The target is a response regulator from Chloroflexota.

Target sequence: MDECDATVEQFGGRPVKVVYIEDNANNQRLLCRMLSKRNVEIELYDNAEDGYTAIHENQPDLIFMDVHLKTKTSGLDLVRQLRHDGVDTPIILVTIFNMMADKKRALEAGCNDFLMKPFEMAQLLNLVDQYAAAS

Starting minibinder sequence: SEQERRLFEARRRWWNFLLAQDLKDHVAVGVLLRAIKRAEARPDGRDADVFDRIAREEYERATA

Co-folded model of the target and the binder:
């Protein structure tokens, strides 16, 4: 679960707790390597069901949600359910090209922002800085 | 559309393939970003076979 504890080099504040729901292990590792530049604790889930449970139990500070999970529940359906449950945690929708031309639909589901694959470290770190600081 | 679905799948396959290679992260990201930009600059750039050819060229260039 806690596959990457991203940093021991950060200043002594409490780590930002991040949940990443992504079924591809290489994508999981990429995000972990990039986030090693921040004081974050990353929890990885490869399916919507475990991610949903973890979000309720662990109350992360920020959620990265892949649109294309192999499960029948889509990433947007999971976002809708979380918002219906009263979860207000910032949710960043992670997607690959073209399906995200309709950003309006993602915002209506309750996402706060987007991260397009392929993404660069600066894009990812800026989102963490922006949304994790808004506690 | 079927063309859009094929293009989406091609981009996904190339992204997952590049991340599985022994490449630095910025190299893998750069290959796919350049392939996307080159494809988008072409009138036939939404054709998945065109994208595959462009992505292969970028990959070969980055690993030469």

Every structure here is a model, and every gain, loss or tie is a computed estimate rather than a measurement.

The first mutant is V29I, in the binder's second helix, where the valine grazes target P118, F119 and E120. Predicted binding is improved. Isoleucine keeps these light contacts and also reaches target M34, so its extra carbon probably fills a little hydrophobic space. This mutant becomes the incumbent, the best design so far and the basis for further changes.

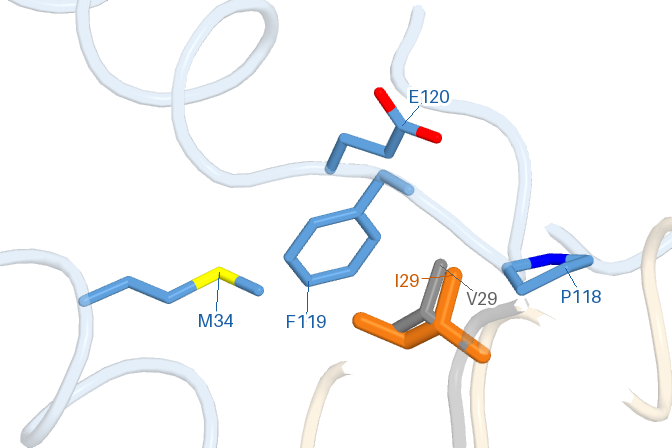
V29I beside target M34, P118, F119 and E120, with the old side chain gray, the new one orange and target residues blue. Here and below, any dashes link polar atoms that lie close in one sampled model; the text counts only contacts that most of the models share.

Next come N16T, I29E and E40Q. Binder N16 hydrogen-bonds to target N24 and N27, I29 has the contacts just described, and E40 has no lasting ones. Predicted binding is greatly reduced, and no reliable pose emerges. Shortening residue 16 could break its hydrogen bonds, while glutamate at 29 would bring negative charge near target E120.

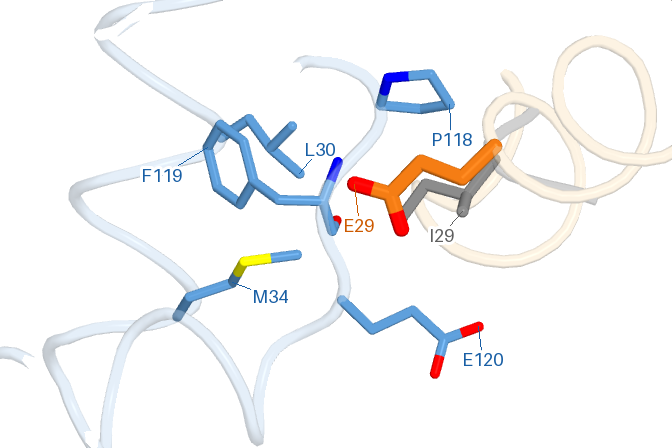
I29E laid onto the earlier pose, with target L30, M34, P118, F119 and E120.

Another mutant combines L19I, A20G and I29V. In the first helix, binder L19 rests against target N26, N27 and L30, and A20 brushes N26; I29 is still beside M34. The combination is computed to be unfavorable. Residue 19 loses target L30 and residue 29 loses M34. Undoing the earlier gain probably explains some of the decline, and glycine may also loosen the helix.

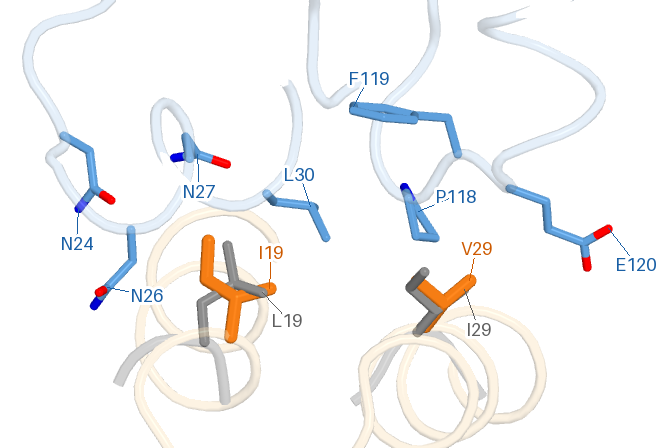
L19I and I29V with target N24, N26, N27, L30, P118, F119 and E120.

R12S and W15Q alter the middle of the first helix. Binder R12 forms a salt bridge with target D23, touches I96 and lies near the like-charged K117. Binder W15 hydrogen-bonds to target N27 and covers L30, I96, K117 and P118. Predicted binding is sharply reduced, with no dependable placement of the binder. The smaller replacements probably cannot cover so much surface, though their effects cannot be separated.

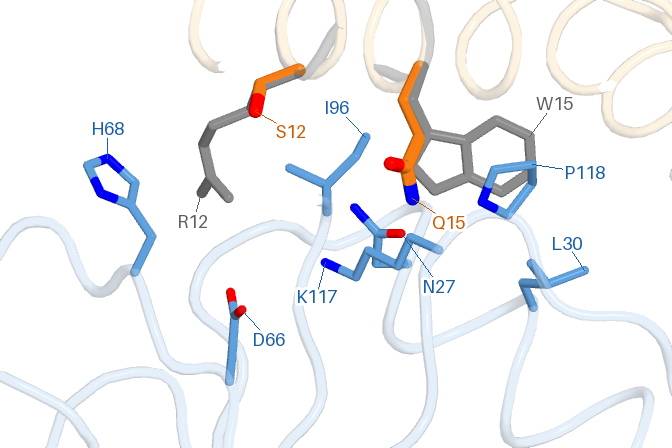
W15Q and R12S laid onto the earlier pose, with target N27, L30, D66, H68, I96, K117 and P118.

L19F and L32F replace the leucine against target N26, N27 and L30 and the one against P118. The pair is computed to be strongly unfavorable. Binder F32 keeps its contact, but F19 retains only target L30, and binder F8 loses target F97. The rigid rings may be too bulky to let the helices settle.

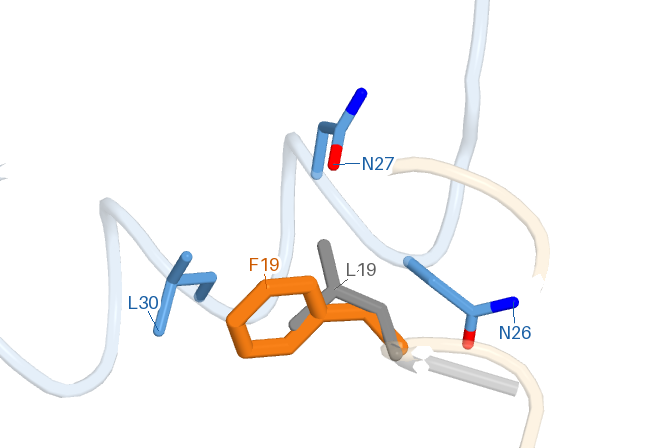
L19F with target N26, N27 and L30.

With R12K and I29N, the residues replaced are the arginine paired with target D23 and the isoleucine near M34 and P118. Predicted binding is much reduced, and the pose is too uncertain to read. Lysine keeps the charge but lacks arginine's flat, multiply hydrogen-bonding tip, and asparagine is polar for a largely hydrophobic spot. Either could matter.

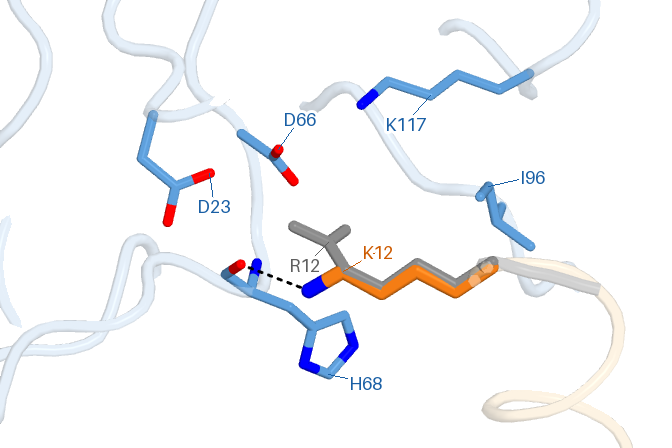
R12K with target D23, D66, H68, I96 and K117.

E4Y and F8N sit early in the first helix, where binder E4 touches target M99 and F8 lies against H68, I96 and F97. Predicted binding is improved. Y4 keeps target M99 and adds a hydrogen bond to D102, while N8 retains I96 and F97. Elsewhere, binder I36 regains a contact with target P118 and W15 loses I96. Tyrosine may suit this site by offering both a ring and a hydroxyl, but neither change is tested alone. Both enter the incumbent.

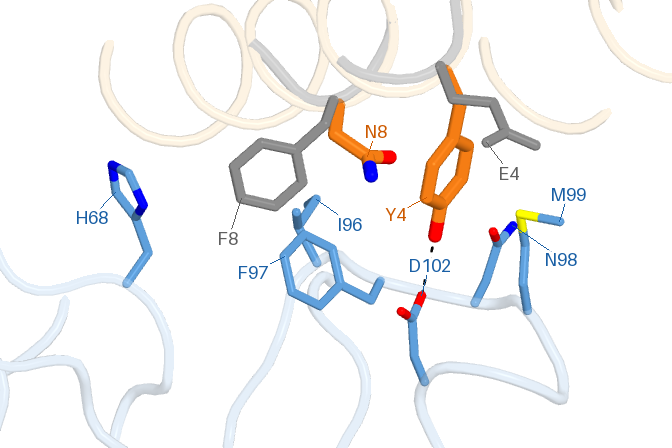
E4Y and F8N with target H68, I96, F97, N98, M99 and D102.

The single change L33M replaces a second-helix leucine that meets target P118 and E120. Predicted binding is essentially unchanged. Methionine touches the same two residues, suggesting that either hydrophobic side chain serves. The incumbent keeps leucine.

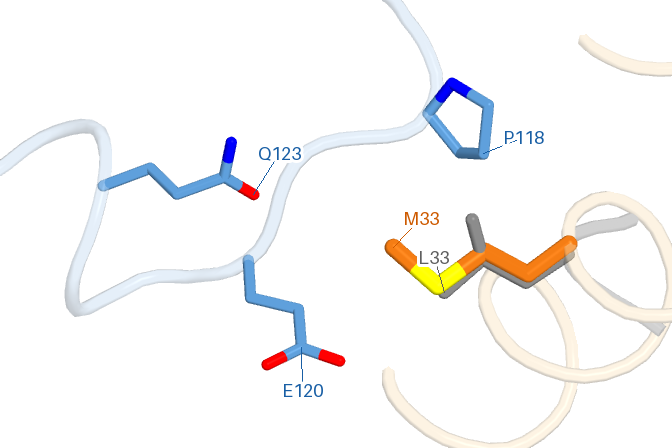
L33M with target P118, E120 and Q123.

Now consider R11Y, R12N and I36D. In the incumbent, binder R11 contacts target I96, R12 now lies against H68, and I36 touches P118. The set is computed to be highly unfavorable. The binder shifts: Y11 and D36 gain target F97, but N12 only skims K117. Binder W15 loses target K117, N16 its hydrogen bond to N27, and D25 its contact with L30. The new contacts apparently do not repay this wider disruption.

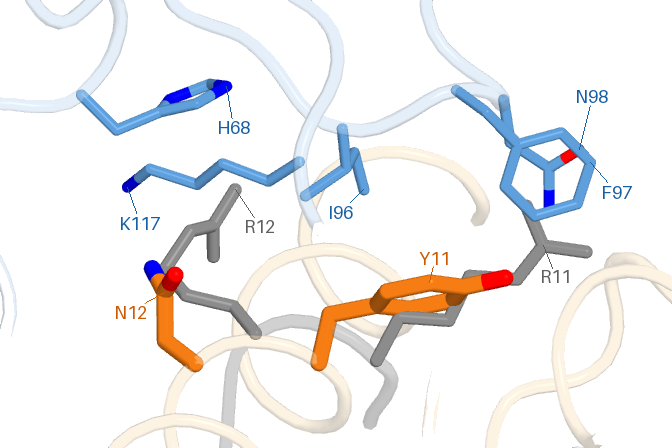
R11Y and R12N with target H68, I96, F97, N98 and K117.

W15T, D25Y and R46V span both helices and a loop. Binder W15 contacts target N27, L30, K117 and P118; D25 touches L30 and forms a salt bridge with target R33; R46 grazes M99. Predicted binding is heavily reduced, and the model finds no convincing pose. Removing the large ring and the charge pair together is a plausible cause.

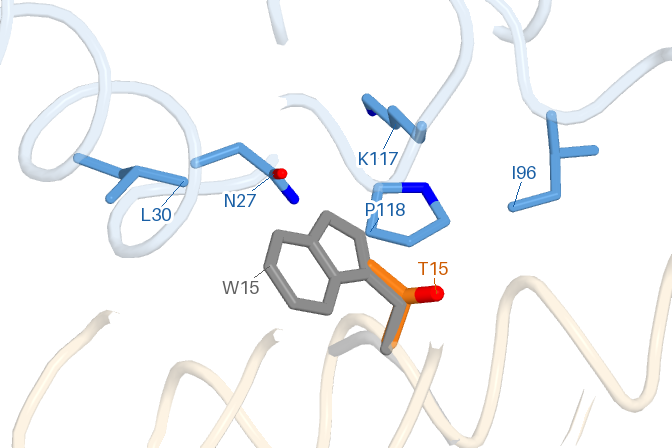
W15T laid onto the earlier pose, with target N27, L30, I96, K117 and P118.

The following mutant carries R12K, L19S and R46A, replacing residues that touch, respectively, target H68, the N26/N27/L30 patch and, lightly, M99. Here predicted binding is greatly reduced, leaving no trustworthy contacts to inspect. Serine may be too short to reach its patch, but R12K also appears in an earlier poor mutant and is equally suspect.

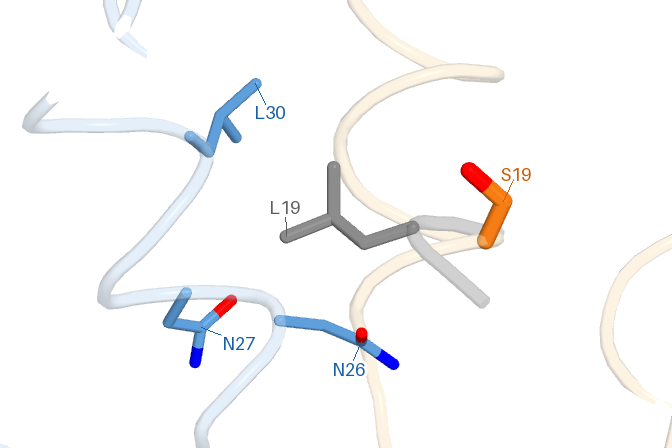
L19S with target N26, N27 and L30.

K37R changes a second-helix lysine with no consistent target contact. The change is computed to be about neutral. Arginine makes no lasting contact either, as might be expected of a conservative swap outside the interface, and it is not retained.

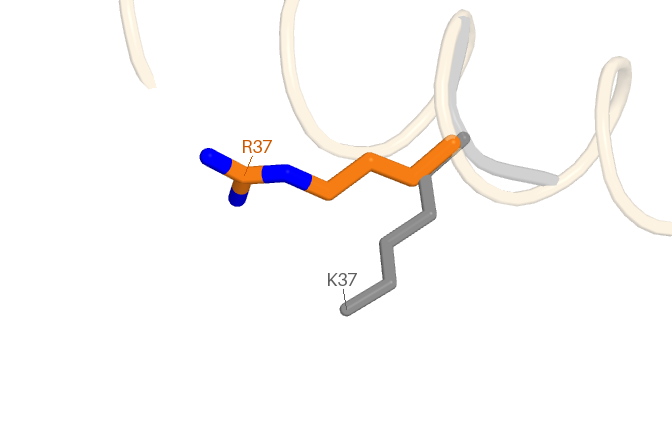
K37R, with no target residue close enough to be drawn.

N8H and I29L replace the asparagine against target I96 and F97 and the isoleucine skimming M34, P118, F119 and E120. Together they are computed to be very unfavorable. H8 keeps only target F97, and L29 presses on P118 and E120 but leaves M34 and F119. Binder R12 gains target I96, while Y4 loses its hydrogen bond to D102. The altered shapes may disturb the fit of both helices.

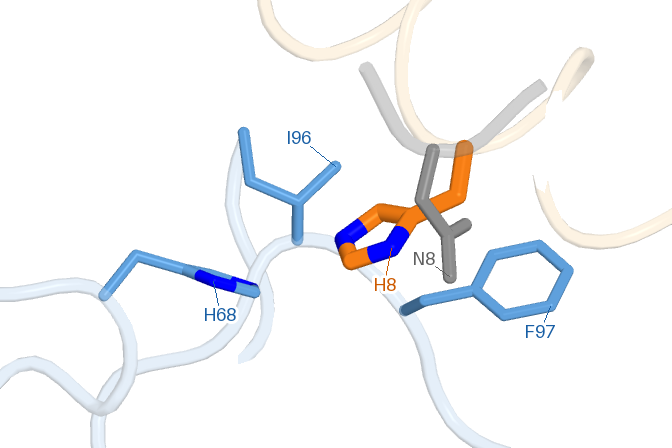
N8H with target H68, I96 and F97.

R12E is paired with I29L, changing the arginine on target H68 and the same isoleucine. Predicted binding is steeply reduced. E12 lies near target D66, where like charges would be expected to repel, while L29 lightly touches M34, P118 and F119. Repulsion is a reasonable explanation, although leucine at 29 has now appeared in two poor mutants.

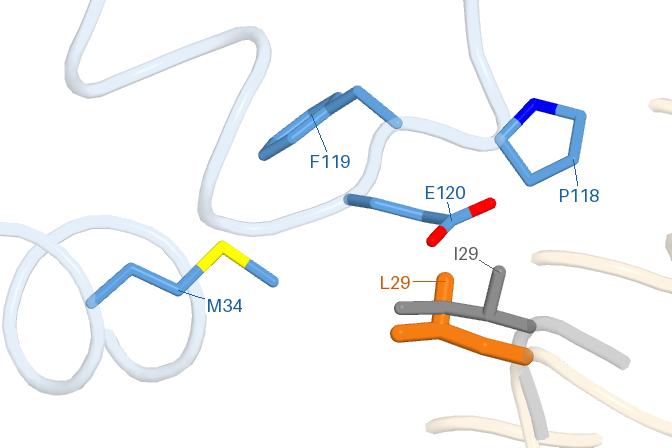
I29L with target M34, P118, F119 and E120.

L33M returns with R46K; the leucine contacts target P118 and E120, and the loop arginine brushes M99. Predicted binding is about the same. M33 preserves its contacts and K46 makes no steady ones, so that loop contact probably contributes little. The incumbent stands.

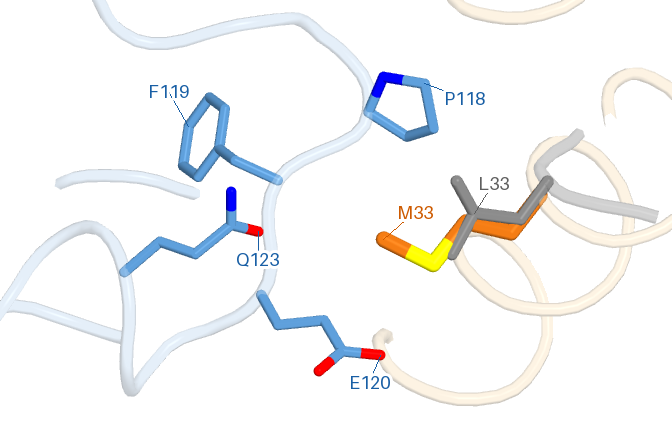
L33M with target P118, F119, E120 and Q123.

L19N, A28G and L33M come together next. Binder L19 lies on target N26, N27 and L30, A28 has no persistent contact, and L33 meets P118 and E120. This mutant is computed to be favorable. N19 gives up target L30 but keeps N26 and hydrogen-bonds to N27, as binder W15 loses its own bond to N27. Both M33 and W15 gain target F119, while G28 stays out of contact. An amide may match the target's asparagines better than the isoleucine, phenylalanine or serine tried here. However, G28 could also help the helices settle, and L33M was neutral alone, so credit belongs to the set. All three changes are kept.

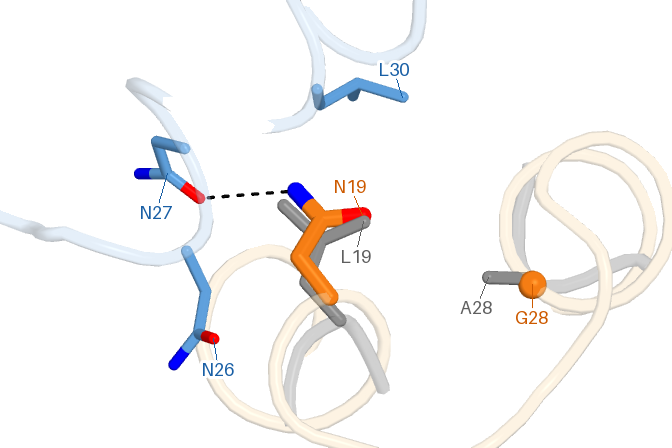
L19N and A28G with target N26, N27 and L30.

That mutant is the best design overall. It carries E4Y, F8N, L19N, A28G, V29I and L33M, with a confidently modelled interface and predicted binding greatly improved over the start.

Final sequence: SEQYRRLNEARRRWWNFLNAQDLKDHVGIGVLMRAIKRAEARPDGRDADVFDRIAREEYERATA

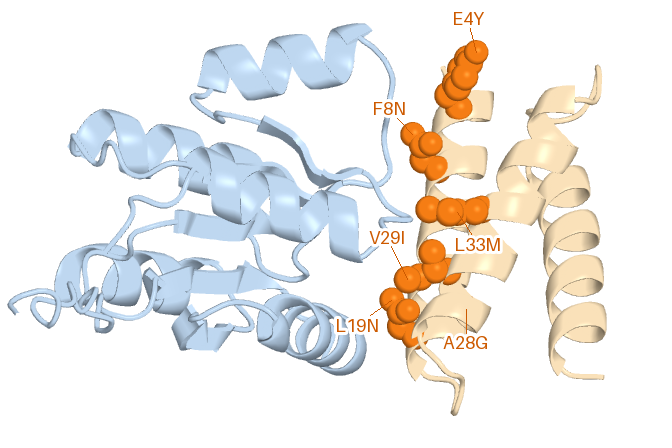
The final complex, with the target pale blue, the binder pale orange and side chains that differ from the start as orange spheres.

The predictions favor hydrophobic cover over target L30, P118 and F119, with polar partners around it. Binder W15 supplies the broad central surface, supported by L32, I36 and either leucine or methionine at 33. At 29, isoleucine is preferred to valine, the only gain traced to a single change. Binder N16 and N19 offer amides to target N27, and D25 offers a negative charge to target R33. Along target H68, I96, F97 and M99, the favored binder residues are Y4, N8, R11 and R12.

The predictions disfavor mutants that shrink W15, replace R12, put a polar residue or leucine at 29, or place phenylalanines at 19 and 32. Negative charge near target D66 or E120 also looks risky. These warnings all come from combined changes, so each is less certain for its individual position. Conservative swaps at binder 37 and 46 appear to matter little.